# Antibody Fv variants against adenosylmethionine decarboxylase

The target was adenosylmethionine decarboxylase from Candidatus Bathyarchaeota archaeon.

Target sequence: MIGVHLIIDGVLHHRVDKEVGIRILTELPALIGMKILAGPLVVEGLPENPGWTGFVIIDKSHIAIHTFHDGNGVCIDVFSCKTFNEEVVSCYLKKHLPLKKVKSQVLERSEK

Starting Fv, numbered sequentially along each chain: VH: QVQLQESGPGLVKPSQTLSLTCSFSGFGSLIKYPMIGWIRQPSGKGLEWLAYIFLNDDKKYNPSLKSRLTISKDTSKNQVSLKITSVTAADTAVYFCARDQFHLFDYWGQGTLVTVSS VL: DIQMTQSTSSLSASVGDRVTITCRASQRVSTFLAWYQQKPGKAVKLLIYYTRTLESGVPSRFSGSGSGTDYTLTISSLQQEDFATYFCQQFKSYPLTFGQGTKLEIK

Modelled complex:
Amino acid sequence: MIGVHLIIDGVLHHRVDKEVGIRILTELPALIGMKILAGPLVVEGLPENPGWTGFVIIDKSHIAIHTFHDGNGVCIDVFSCKTFNEEVVSCYLKKHLPLKKVKSQVLERSEK
Amino acid sequence: QVQLQESGPGLVKPSQTLSLTCSFSGFGSLIKYPMIGWIRQPSGKGLEWLAYIFLNDDKKYNPSLKSRLTISKDTSKNQVSLKITSVTAADTAVYFCARDQFHLFDYWGQGTLVTVSS
Amino acid sequence: DIQMTQSTSSLSASVGDRVTITCRASQRVSTFLAWYQQKPGKAVKLLIYYTRTLESGVPSRFSGSGSGTDYTLTISSLQQEDFATYFCQQFKSYPLTFGQGTKLEIK
């Protein structure tokens, strides 16, 4: 096993500012036992795809958040080369994002 | 159900060390990652955040008191302790522990009064 | 440090009244603002976080608003159990800081 990928897809009750994205990407690495190597970086999408993308680089790992202002969609990737407690991550995200609907899955990553 | 309870000495003399203990339960699977903060309230005054501890002994202290504060945890007992050295009358307050969900205190204990007096 | 000021220390009201409690930050705190309720002999209760998100179990008569430096907590129709002291808290940066509190009393 090379890593664990938590994938979260959902709908927000209302839009979330980039500042919240920066906060989450700054704090979430500690919850999975990792230190930030680069970022977080949060940037606006193109005008035809309104929303923002946030990303943080950790050791052979990453966390990404994508928001879609049309329809208030959100996609979150938490990939770690180490195992982590998915319930802790989910509890954090439910407190710090206004999630209305959420679907998640955990994928194990490995070389063949 | 989440529960927190403070215990402390009630009365402490000036210049001594004040020791507080927070016992907690009902955290479910989060019991392995307890995040506990300490807040105090002097009589008739507002709330002052003192410290928190979470995840593998990661700690934060209020800079105004940092040199006097020590926070620690005992996971085998589900307890977090706070020590304040060199106390004065200004440290007389009700002391609360609370579950810290990254800067938000969603469950609080009832508080314990500590009086610093000769 | 970000100072939080609740300019009104005490407010008198009657059951059924609409009540507004204000909080001002010395610097911008954006959406990172919470409200707490404190009653004597009871544990402090988180009411609102991220300026306007209600904590689970909090009645819908409570609402929050504001941005930048100026924030309000509103109780749309005051109930007997709402007489308490209310504190705002910023969580934009450390140290975490609270307002001095506004005590809501029976008129």

All structures and changes in binding described here were predicted, not measured.

## 1. Heavy position 55

Mutating L to W at heavy position 55, in CDR-H2, increased predicted affinity, and this variant became the template. Leucine had touched the helical target residues A30 and L31. Tryptophan kept only L31, while heavy L30 gained target C91. The larger ring may have covered this hydrophobic patch better.

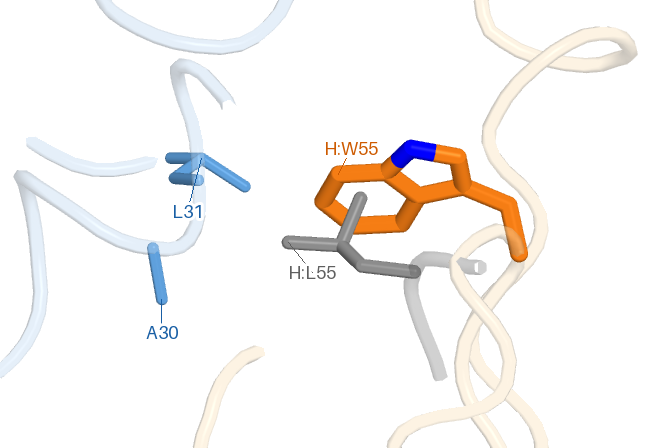
Heavy L to W at position 55 with target A30 and L31 (old side chain gray, new orange, target residues blue). Only one of the repeated predictions is pictured each time, with dashes for its possible hydrogen bonds; the text follows the consensus of the predictions, so the two can differ.

## 2. Light position 32

With F to L at light position 32, in CDR-L1, predicted affinity decreased sharply. Phenylalanine had rested against target E19, V20 and R23. The variant could not be placed reliably, so lost aromatic packing was only a possible cause.

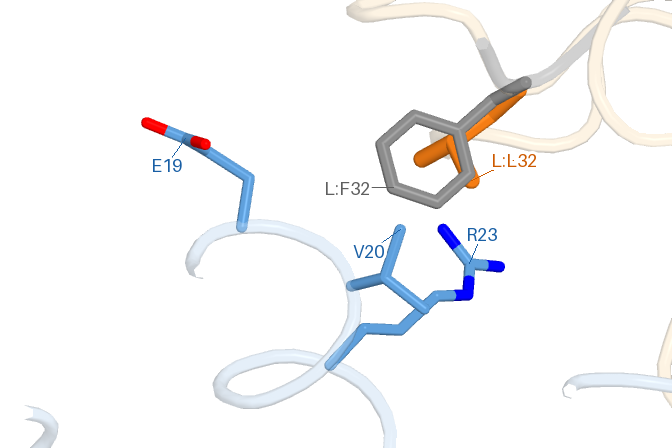
Light F to L at position 32 with target E19, V20 and R23.

## 3. Light position 50

Changing Y to K at light position 50, in CDR-L2, gave a much poorer predicted binder. Tyrosine had contacted target V20 and H96, hydrogen-bonding to the latter. Lysine instead bonded to the backbone of target K94 and L97 and lay along K95 to L97. Heavy Q101 and light K92 lost their backbone hydrogen bonds. Replacing a ring with positive charge near target lysines probably outweighed the new contacts.

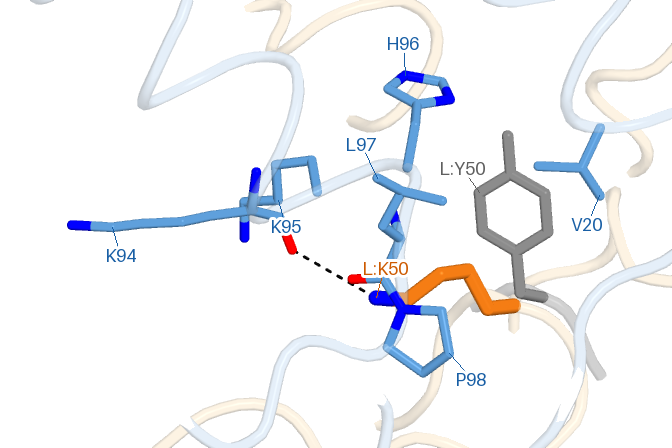
Light Y to K at position 50 with target V20 and K94 to P98.

## 4. Heavy position 103

Predicted affinity was essentially unchanged by H to R at heavy position 103, in CDR-H3, and the template was kept. Histidine had hydrogen-bonded to target E27. Arginine formed a salt bridge there but also approached target R23, whose like charge may have cancelled the benefit.

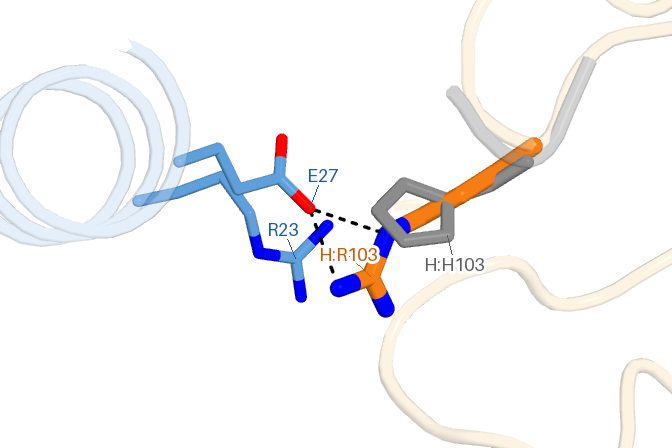
Heavy H to R at position 103 with target R23 and E27.

## 5. Light positions 53 and 91

Two light mutations, T to L at position 53 (CDR-L2) and F to W at position 91 (CDR-L3), made the modelled interface deteriorate greatly. Leucine met target P98, which threonine had only grazed, and tryptophan added packing against target R23 and H96. However, light F32 lost target E19, and light Y50 lost its hydrogen bond to target H96. The added bulk may have disturbed these neighbours, although neither mutation was tested alone.

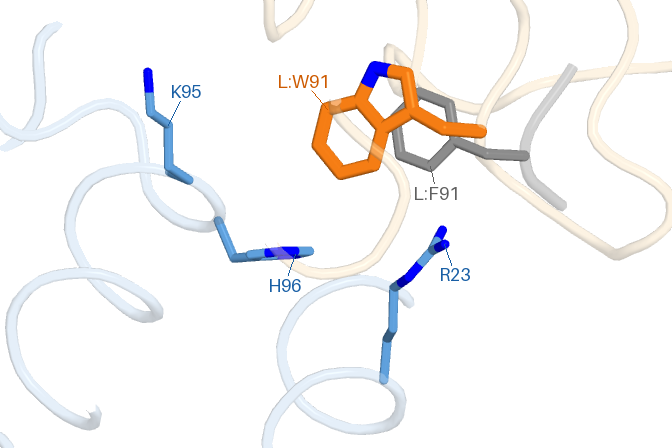
Light F to W at position 91 with target R23, K95 and H96.

## 6. Heavy position 35 and light position 32

The variant combining M to E at heavy position 35 (CDR-H1) with F to W at light position 32 was predicted to bind far worse. Methionine had made no consistent target contact, whereas phenylalanine had covered target E19, V20 and R23. No dependable complex emerged to explain the result or separate the mutations.

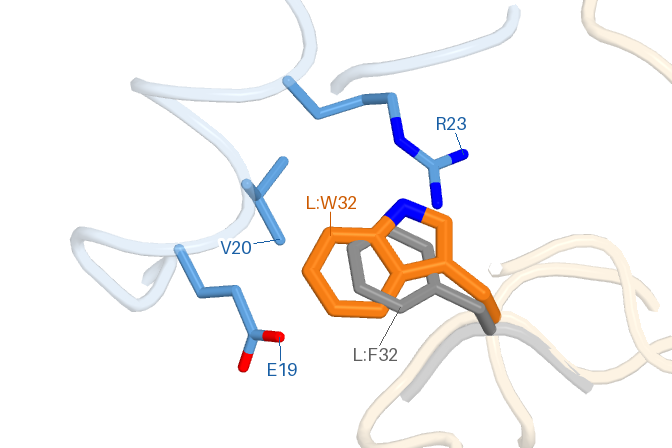
Light F to W at position 32, overlaid on the template's pose, with target E19, V20 and R23.

## 7. Heavy position 55

Mutating W to A at heavy position 55 decreased predicted affinity steeply. Alanine no longer reached target L31, and heavy H103 stopped packing against target E27. Together with variant 1, this suggested that the patch favored a large hydrophobic side chain.

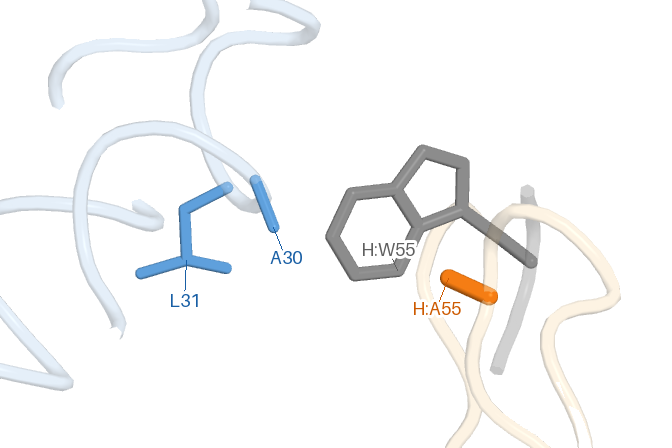
Heavy W to A at position 55 with target A30 and L31.

## 8. Heavy position 103

Changing H to G at heavy position 103 produced a better predicted binder, which became the template. Glycine gave up histidine's contacts with target E27, but heavy F102 gained a backbone hydrogen bond to target R23, and heavy W55 reached target A30. Since arginine's salt bridge had brought no gain, room for the loop to settle may have mattered more than pairing with E27.

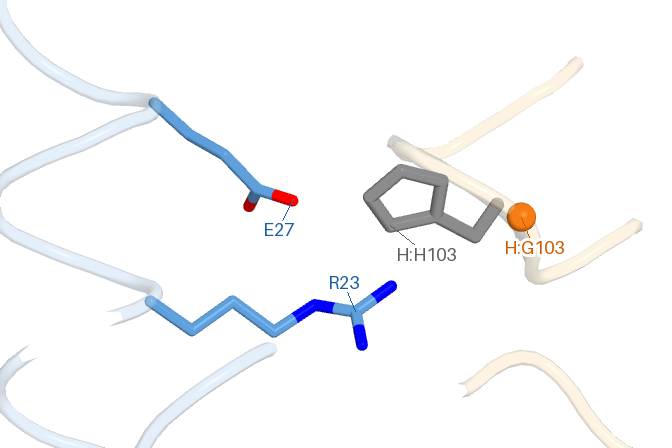
Heavy H to G at position 103 with target R23 and E27.

## 9. Heavy position 102

After F to L at heavy position 102, in CDR-H3, the modelled interface deteriorated severely. Leucine retained the backbone bond to target R23 and the packing against E27, L31 and Y92, so the contacts did not explain the loss. A flat ring may have fitted between these helical residues more closely.

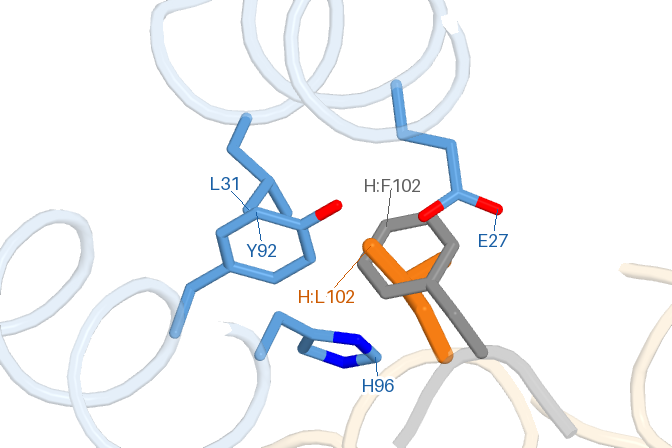
Heavy F to L at position 102 with target E27, L31, Y92 and H96.

## 10. Heavy position 102 and light position 52

Pairing F to Y at heavy position 102 with R to S at light position 52 (CDR-L2) decreased predicted affinity. Tyrosine preserved phenylalanine's contacts, while serine lost arginine's hydrogen bond and packing with the target loop residue H14. Either that loss or the added tyrosine hydroxyl could have been responsible.

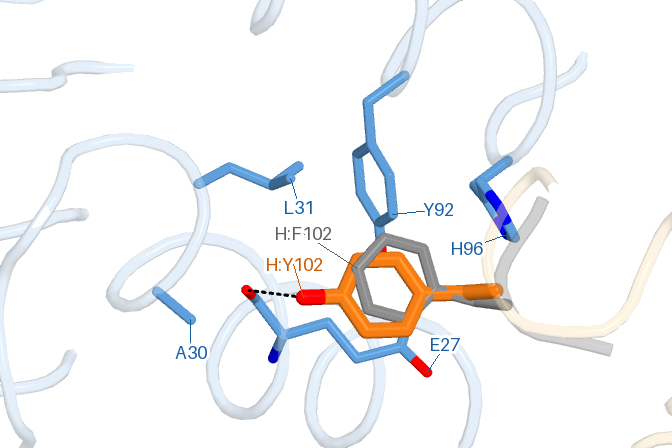
Heavy F to Y at position 102 with target E27, A30, L31, Y92 and H96.

## 11. Light position 32

With F to I at light position 32, the Fv was predicted to bind worse. In this template phenylalanine touched target E19 and R23. Isoleucine kept only R23, apparently too short to span both.

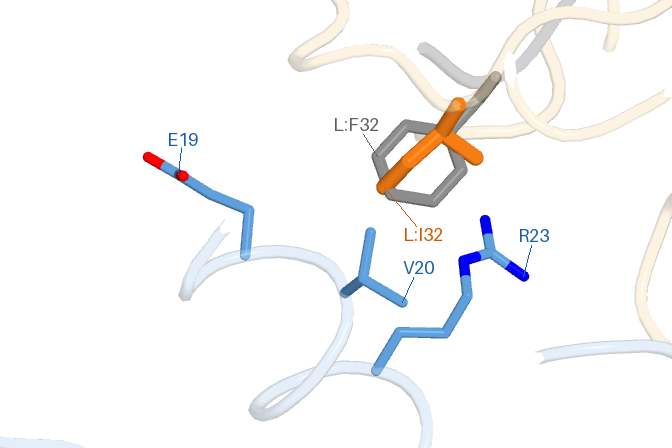
Light F to I at position 32 with target E19, V20 and R23.

## 12. Heavy position 101 and light position 49

Together, Q to S at heavy position 101 (CDR-H3) and Y to M at light position 49 (framework) improved the modelled interface, and both entered the template. Serine kept the backbone bond to target H96 and added a side-chain hydrogen bond to it. Methionine lay against target K95, as tyrosine had, while light T53 gained a hydrogen bond to target H14 and contact with P98. The new polar contacts plausibly helped, but neither mutation could be credited alone.

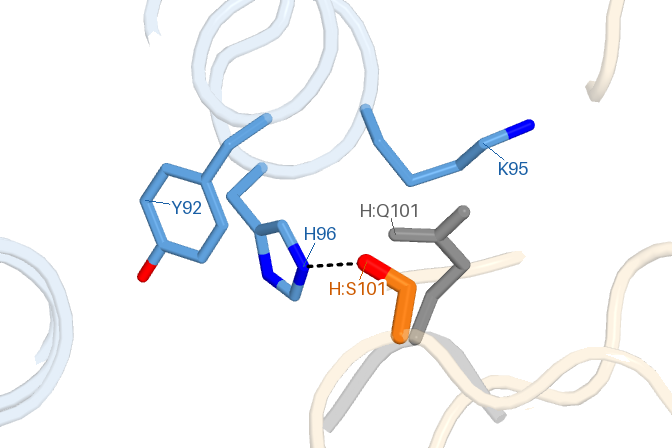
Heavy Q to S at position 101 with target Y92, K95 and H96.

## 13. Light position 32

On the updated template, F to L at light position 32 gave a poorer predicted binder. Like isoleucine, leucine held target R23 but lost E19, again suggesting that the ring's reach mattered.

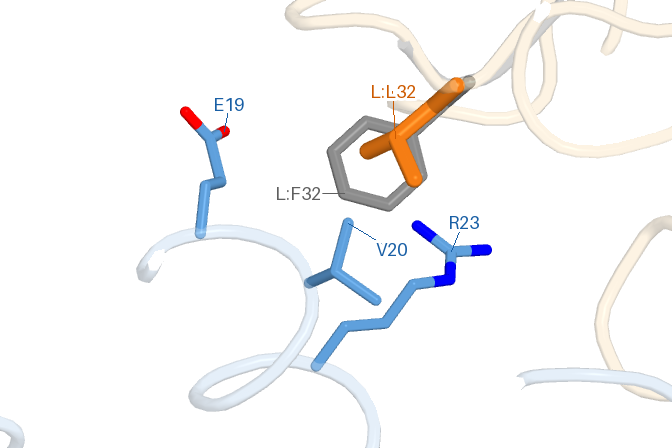
Light F to L at position 32 with target E19, V20 and R23.

## 14. Light position 30

Mutating S to H at light position 30, in CDR-L1, left predicted affinity about level, and serine was retained. Histidine only brushed target E19, so serine's hydrogen bond to that residue appeared to contribute little.

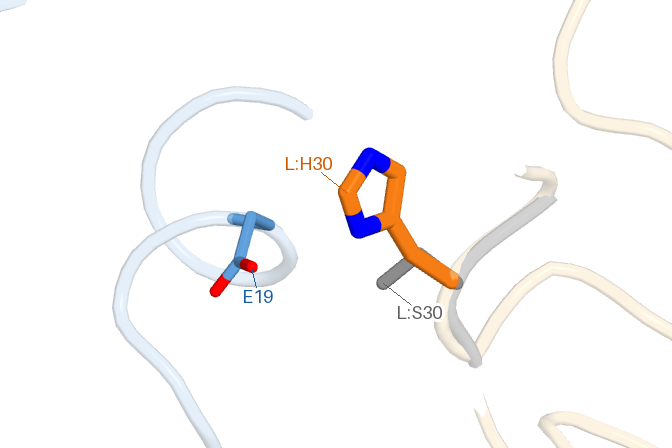
Light S to H at position 30 with target E19.

## 15. Heavy position 102 and light position 32

Combining F to A at heavy position 102 with F to Y at light position 32 greatly decreased predicted affinity. Alanine kept the backbone bond to target R23 but lost E27, L31 and Y92. Tyrosine touched target E19 and V20 instead of E19 and R23. Given variant 9, removing the heavy-chain ring was a likely contributor, though its effect was not isolated.

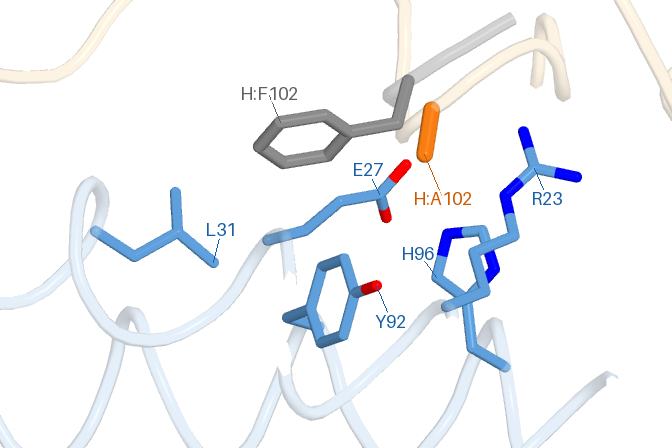
Heavy F to A at position 102 with target R23, E27, L31, Y92 and H96.

## Final design and target preferences

Variant 12 was best overall and was predicted to bind far better than the start, with a confidently modelled interface. It carried heavy W55, S101 and G103 and light M49.

Final sequence: VH: QVQLQESGPGLVKPSQTLSLTCSFSGFGSLIKYPMIGWIRQPSGKGLEWLAYIFWNDDKKYNPSLKSRLTISKDTSKNQVSLKITSVTAADTAVYFCARDSFGLFDYWGQGTLVTVSS VL: DIQMTQSTSSLSASVGDRVTITCRASQRVSTFLAWYQQKPGKAVKLLIMYTRTLESGVPSRFSGSGSGTDYTLTISSLQQEDFATYFCQQFKSYPLTFGQGTKLEIK

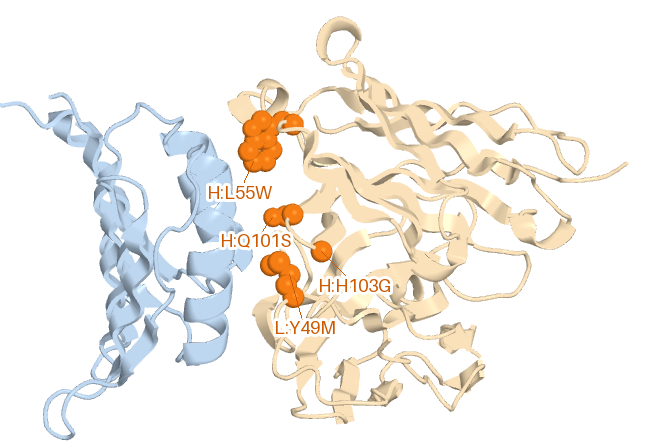
The final complex, with the target pale blue, the binder pale orange and side chains differing from the start as orange spheres.

The predictions favored aromatic rings against the target's helices: heavy W55 on target A30 and L31, heavy F102 on target E27, L31 and Y92, light F32 on target E19 and R23, and light Y50 on target V20 and H96. They also favored glycine at heavy position 103 and, as a pair, heavy S101 and light M49. Salt bridges from heavy D106 and light E55 to target K95, and from light K92 to target E19, were present in both the starting and final models but were not tested directly.

The predictions argued against replacing those rings with aliphatic side chains, placing lysine at light position 50, or enlarging light positions 53 and 91 together.